# Reshaping a nanobody against the protease Prp

A glutamate projected from a helix at the heart of the site, its negative charge met by two arginines of a nanobody. It belonged to the target, the ribosomal processing cysteine protease Prp from Eubacteriales.

Target sequence: MRNSRRTVPEIRGIRAVIEKRGETYLGFQTNGHAYFAPSGQDIVCAAVSMISIQTVNAIEALTTSAVTAEVKDGCLTCRLQTDSPEAQLLFKSYELGLNMILQEYGAQYIQIEYREV

Starting nanobody: QVQLQESGGGLVQAGGSLRLSCAASGNTDDIHRMGWYRQAPGKERELVASIKSDGGAAYADSVKGRFTISRDNAKNTVYLQMNSLKPEDTAVYYCAARSKGYLLLFRGIGNQWQYWGQGTQVTVSS

Here is the predicted structure of the unmutated complex.
Amino acid sequence: MRNSRRTVPEIRGIRAVIEKRGETYLGFQTNGHAYFAPSGQDIVCAAVSMISIQTVNAIEALTTSAVTAEVKDGCLTCRLQTDSPEAQLLFKSYELGLNMILQEYGAQYIQIEYREV
Amino acid sequence: QVQLQESGGGLVQAGGSLRLSCAASGNTDDIHRMGWYRQAPGKERELVASIKSDGGAAYADSVKGRFTISRDNAKNTVYLQMNSLKPEDTAVYYCAARSKGYLLLFRGIGNQWQYWGQGTQVTVSS
């Protein structure tokens, strides 16, 4: 049985953080926005970038909700300003997409975290 | 290319009502969403209500049931009807507009709230 090392290297892939209050989605942050994706990592970065950008734009365009988005140092932050049931569904779709990528490529390429806010 | 002019602010007693107006001029066909922000002394600016060009409206939790946003497309004017006013509603109210286009692009930030009015004071006395 292989034990974890005390100095396990940091995951170099995508880190996605979903922000919730109870069952209510409030936003997300993704680290590793596409501009410095290395070989092999490129497809995961592109997939996460697409679902992240799509979710932001879909909430604004297709629902009554308003969101803010900020990109700083390769980190995308999305925060909900006003809520709607349609925005909540779009956050659930985003989460589903992240889990699809995680299942296909594994934790070496993407980790999904949850933060109570 | 869009100018926003607020009106309708003033002093009112708690429980009273005010109606704010925001007239848009210039290239108004470019507008995707208009809204009202407010900023009280010592606090961060917050979105109070917004309305999309198709009429979809949304509200901050603090004003739901008391405030109503509406628009008159013929006049390019957005209204905020504020009822049951509380001293906590005291703030400078800013009209703002966001142009059409995507909020976020692959290259980075796209269209944001680009147009702002100068603000109108609302004061609610206890």
């Amino acid at each position: 049985m292989r034990n974890s090392r005390r100095t396990v290297p940091e995951i170099r892939g995508i880190r996605a953080v979903i922000e919730k209050r109870g069952e209510t989605y409030l936003g997300f942050q993704t680290n590793g926005h596409a501009y410095f994706a290395p070989s092999g990592q490129d497809i995961v970065c592109a997939a996460v970038s697409m679902i992240s950008i799509q979710t932001v734009n879909a909430i604004e365009a297709l629902t009554t909700s308003a969101v803010t988005a900020e990109v700083k140092d390769g980190c995308l932050t999305c925060r909900l300003q006003t809520d709607s049931p349609e925005a909540q569904l779009l956050f659930k779709s985003y989460e589903l997409g992240l889990n699809m990528i995680l299942q296909e490529y594994g934790a070496q390429y993407i980790q999904i975290e949850y933060r109570e806010v | 290319q869009v100018q926003l002019q607020e009106s309708g602010g003033g002093l009112v007693q708690a429980g009273g009502s005010l109606r704010l107006s925001c007239a848009a001029s210039g290239n108004t066909d470019d507008i995707h969403r208009m809204g009202w922000y407010r900023q009280a002394p010592g606090k961060e600016r917050e979105l109070v209500a917004s309305i999309k060009s198709d009429g979809g409206a949304a509200y901050a939790d603090s004003v739901k049931g008391r405030f109503t946003i509406s628009r008159d497309n013929a006049k390019n004017t957005v209204y905020l009807q504020m009822n049951s006013l509380k001293p906590e509603d005291t703030a400078v109210y800013y009209c703002a507009a966001r142009s059409k286009g995507y909020l976020l692009l692959f290259r980075g930030i796209g269209n944001q709230w680009q147009y702002w009015g100068q603000g109108t004071q609302v004061t609610v006395s206890s």

Beside this glutamate, target E60, lay a hydrophobic patch covered by the binder's CDR3 loop. Numbering runs sequentially along each chain, following no antibody scheme. All structures and binding effects here came from computation rather than experiment.

## Variant 1

The starting nanobody, as the first working design, received R33→I + K52→S + R98→H. Both arginines had formed salt bridges with target E60, while R33 in CDR1 and K52 in CDR2 hydrogen-bonded to nearby target backbone. The predicted effect was negative. No reliable pose emerged, plausibly because E60 had lost both charged partners.

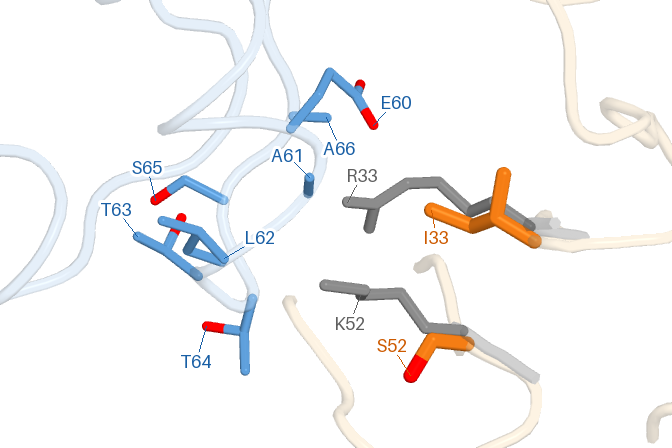
R33→I and K52→S are overlaid on the earlier pose, with old side chains gray, new ones orange and target residues E60 to A66 blue. Each close-up shows one of several predicted models, with close polar atoms joined by dashes; some don't hold up in repeat predictions, and the text doesn't count them.

## Variant 2

L104→S replaced a CDR3 leucine that lay against target I53, V56 and L76. This swap had a negative predicted effect and left the binder's placement uncertain. Serine was probably too small and polar for that patch.

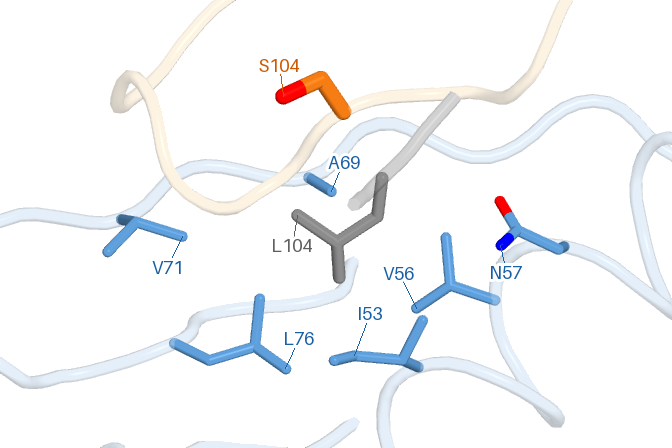
L104→S is superimposed on the earlier pose near target I53, V56 and L76.

## Variant 3

R33→K + L103→Y changed a partner of target E60 and a CDR3 leucine touching target V56, E60 and V67. The predicted effect was negative, with no dependable pose. Lysine kept the charge but may have lacked arginine's capacity for hydrogen bonding; alternatively, tyrosine may have been too bulky.

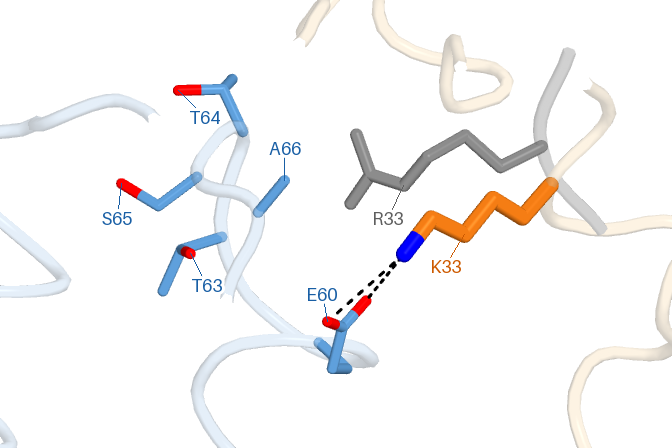
R33→K appears beside target E60, T64 and S65.

## Variant 4

In R33→H + G56→R, the arginine had bonded to the target backbone at E60, T64 and S65, whereas the CDR2 glycine only grazed T64. The pair was negative in predicted effect. The complex could not be modelled confidently, perhaps because the shorter, mostly neutral histidine could not maintain those bonds.

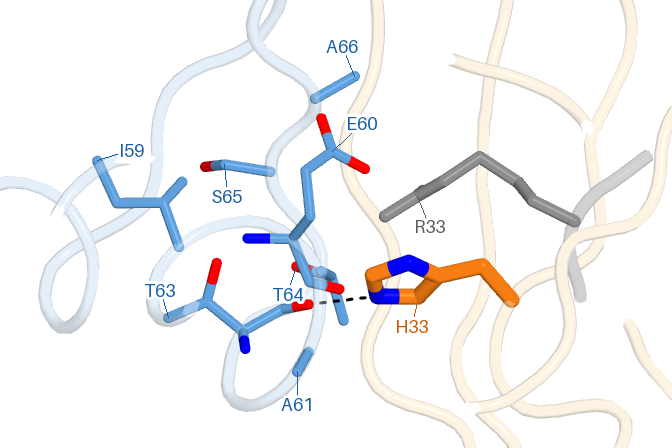
R33→H is shown with target E60, T64 and S65.

## Variant 5

L104→V + F106→Y altered the leucine on the hydrophobic patch and a CDR3 phenylalanine resting on target M50 and I53. The predicted effect was roughly neutral, so the working design stayed. Binder V104 merely brushed target I53, and binder Y106 met target Y35, suggesting a different pose rather than an equivalent fit.

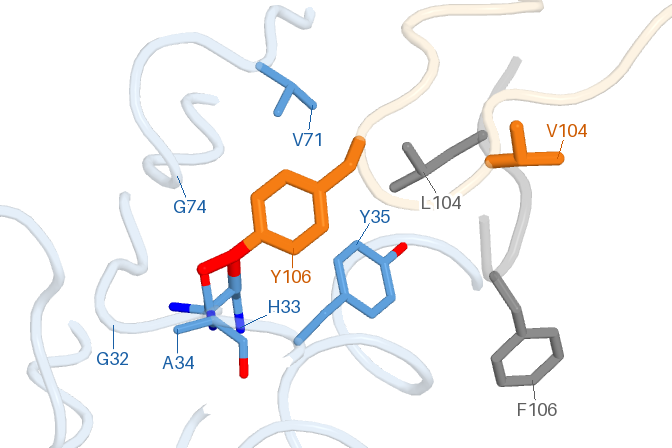
L104→V and F106→Y appear near target Y35 and V71, with the old binder overlaid on the new pose.

## Variant 6

R33→Y + L103→R replaced two residues contacting target E60, one through charge and one through packing. Together they gave a negative predicted effect. No convincing pose remained, so an arginine at binder position 103 apparently could not make up for what was removed.

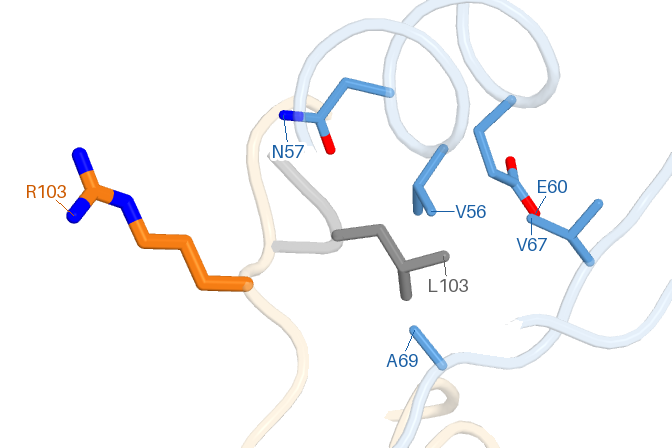
L103→R is overlaid on the earlier pose beside target V56, E60 and V67.

## Variant 7

L105→R changed a CDR3 leucine that only skimmed target I53. The predicted effect was positive, and this became the working design. The arginine remained peripheral, while contact with target A69 passed from binder I109 to L104. The contacts did not explain the gain, though a charged residue may have suited an exposed position.

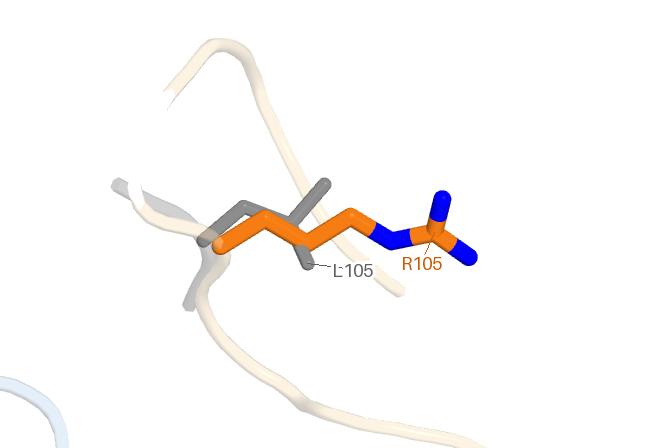
L105→R is shown with no target residue near enough to draw.

## Variant 8

Y59→R + L104→G swapped a CDR2 tyrosine grazing target T82 and the leucine covering target I53, V56, A69 and L76. Here the predicted effect was negative. Binder R59 still grazed T82, but G104 made no lasting contact, and F106 left target M50 and I53. The leucine had probably helped seat its stretch of loop.

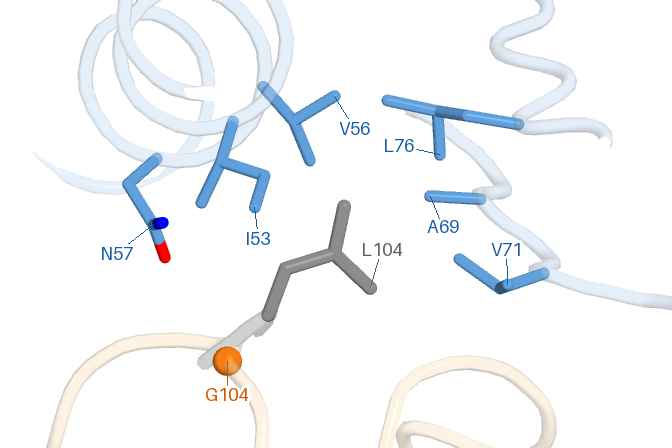
L104→G is shown among target I53, V56, A69 and L76.

## Variant 9

Y102→P + L103→V altered CDR3 neighbours, the first resting on target N57 and the second on target V56 and V67. A positive predicted effect carried both into the working design.

Binder P102 scarcely reached target N57, but V103 kept its backbone bond there and added target E60 and T68. Binder H32 and W113 gained hydrogen bonds to target E60 and Q81, respectively, and target A69 returned from binder L104 to I109. Proline and the β-branched valine both restrict the backbone and may have steadied a well-fitting loop shape.

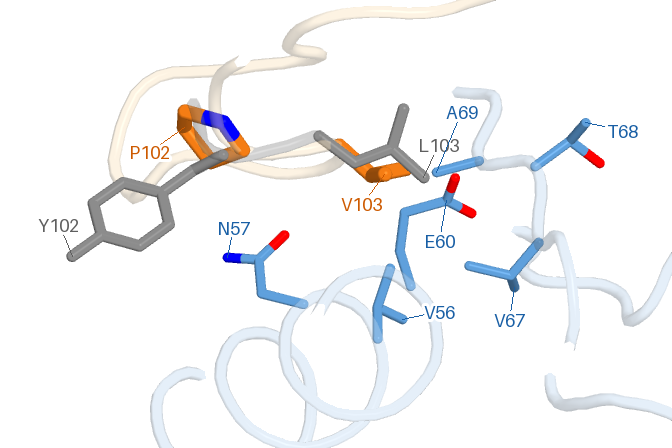
Y102→P and L103→V appear beside target V56, N57, E60 and T68.

## Variant 10

V103→L + N111→L replaced the valine on target V56, E60, V67 and T68, along with a CDR3 asparagine lacking stable contacts. The predicted effect proved negative. Binder L103 missed target E60 and T68, L111 found no steady partner, and I109 lost target A69. Valine seemed the better fit, although neither swap was isolated.

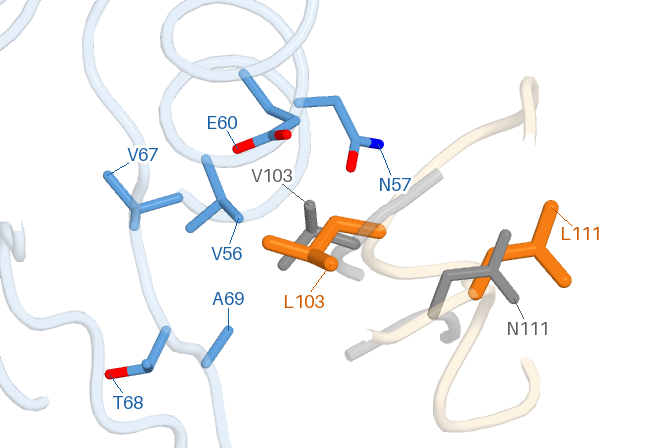
V103→L and N111→L are shown with target V56, E60, V67 and T68.

## Variant 11

L104→K + I109→T changed the leucine on the patch and a CDR3 isoleucine lying along target A69, E70 and V71. The predicted effect was strongly negative, and no trustworthy pose was found. Burying lysine's charge among nonpolar side chains was a likely cost.

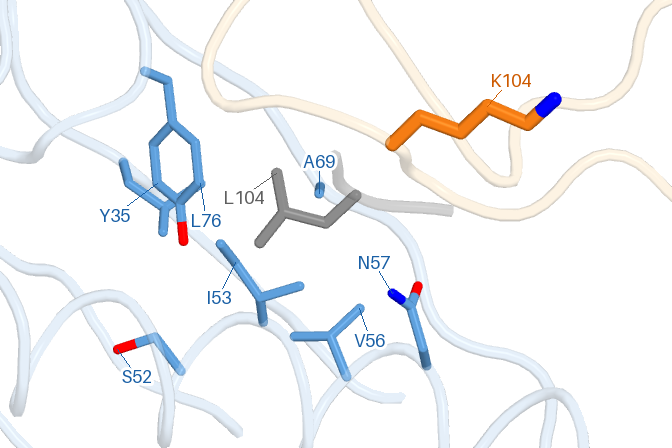
L104→K is superimposed on the earlier pose among target I53, V56 and L76.

## Variant 12

A58→S + R107→G + I109→S spanned CDR2 and CDR3. The alanine had touched target T64 and T82, the arginine nothing consistently, and the isoleucine target A69 to V71. The predicted effect was positive, and all three entered the working design.

Binder S58 hydrogen-bonded to target T82 and the T64 backbone, and binder S109 to the target V71 backbone. Binder L47 also reached target T82, while V103 and L104 settled against target A69. Small hydroxyl groups probably suited these exposed polar atoms, but no single swap could be credited.

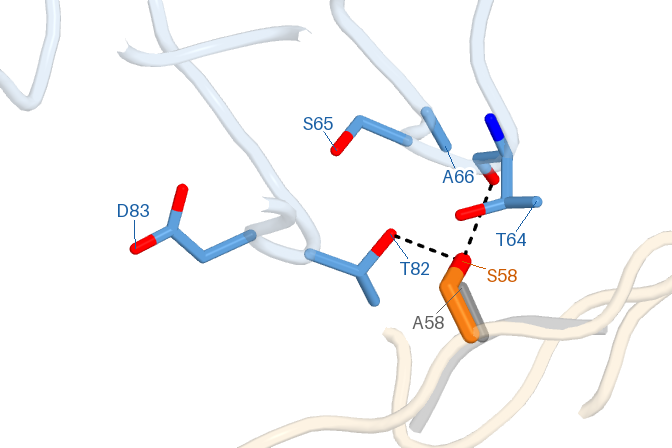
A58→S is shown near target T64 and T82.

## Variant 13

R105→Y + S109→Y replaced the arginine skimming target I53 and the serine bonded to target V71. The resulting predicted effect was negative. Binder Y105 stayed peripheral, and Y109 kept the bond while resting on target E70 and V71. However, binder V103 lost target A69 and L104 lost target E70, hinting that added bulk had shifted the loop.

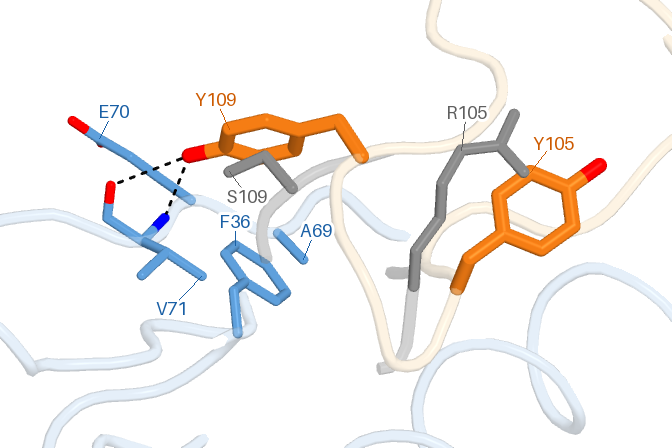
R105→Y and S109→Y appear with target F36, A69, E70 and V71.

## Variant 14

S50→E + R98→Y changed a CDR2 serine lightly touching target T64, A66 and T82, and the CDR3 arginine holding target E60 and the V67 backbone. A large negative predicted effect followed, without a reliable pose. Losing a salt bridge while adding an acid probably made the binder a poor match for target E60.

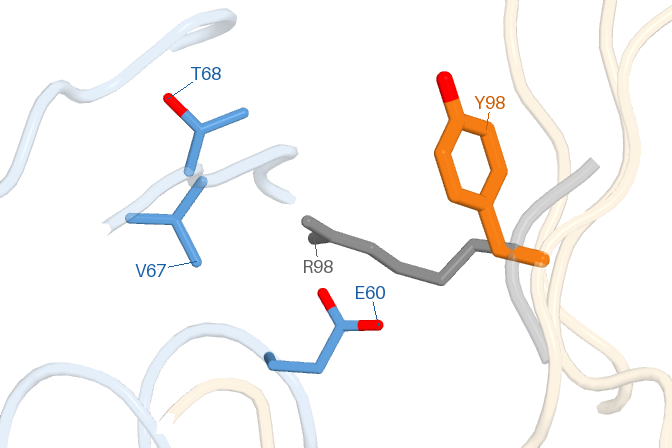
R98→Y is shown beside target E60, V67 and T68.

## Variant 15

In H32→D + V103→L + G110→R, the CDR1 histidine had bonded to target E60, the valine had touched target V56, E60, T68 and A69, and the CDR3 glycine had no stable partner. The predicted effect was strongly negative.

Binder D32 and R110 made no steady contacts, L103 missed target T68, and R98 lost its bond to target V67. New hydrogen bonds from binder K52 and Q112 did not compensate. Repulsion between the aspartate and target E60 may have contributed.

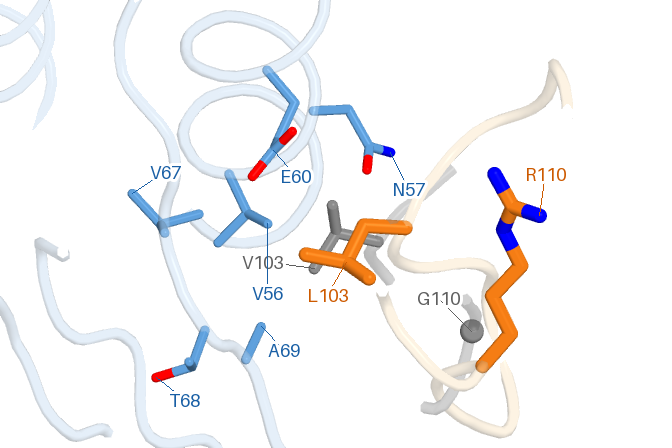
V103→L and G110→R appear with target V56, E60, T68 and A69.

## Variant 16

S50→Y + L104→F replaced the serine near target T64, A66 and T82 and the leucine against target I53, V56, A69, E70 and L76. The predicted effect was large and negative. The binder could not be placed with confidence, and either ring may have exceeded the available space.

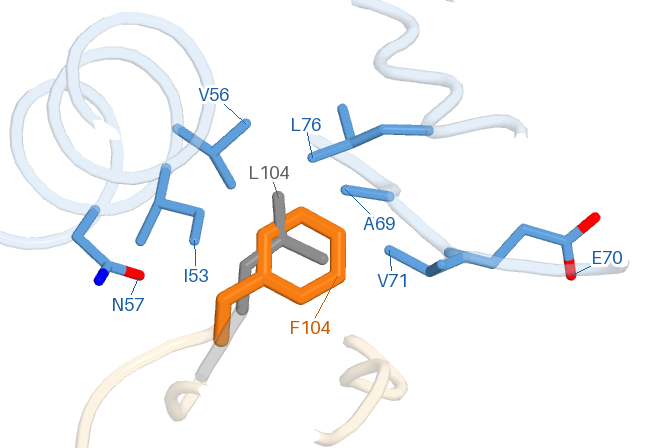
L104→F is shown among target I53, V56, A69 and L76.

## The resulting design

The best design was variant 12, carrying A58→S + Y102→P + L103→V + L105→R + R107→G + I109→S. Relative to the start, the predicted effect was strongly positive, and the interface was modelled with confidence.

Final sequence: QVQLQESGGGLVQAGGSLRLSCAASGNTDDIHRMGWYRQAPGKERELVASIKSDGGASYADSVKGRFTISRDNAKNTVYLQMNSLKPEDTAVYYCAARSKGPVLRFGGSGNQWQYWGQGTQVTVSS

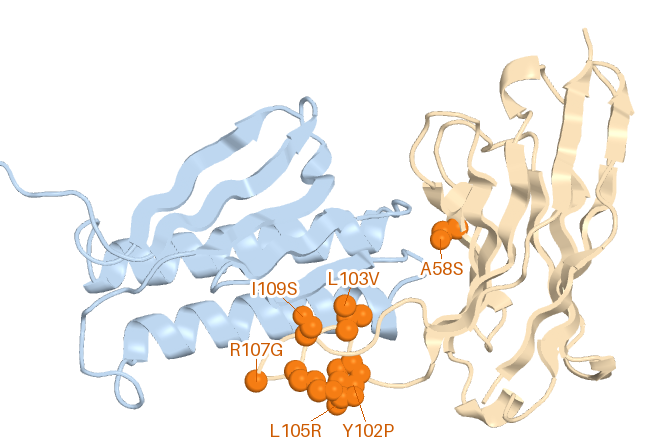
The whole final complex shows the target in pale blue and the binder in pale orange, with side chains that differ from the start as orange spheres.

## What the target wanted

The predictions favored surrounding target E60 with positive charge and hydrogen-bond donors: binder R33, R98 and H32, with K52 holding nearby target backbone. On the hydrophobic patch they favored leucine at binder position 104, flanked by a compact V103 and by F106. Serines at binder positions 58 and 109 supplied hydrogen bonds at the edges. Only R105, which made little contact, was shown to help the prediction alone; the other retained swaps arrived in groups.

The predictions disfavored variants that replaced either salt-bridging arginine, added an acid at binder position 32 or 50, or enlarged position 103, although each such change came with others. At binder position 104, they argued against polar, charged or aromatic side chains, and against glycine.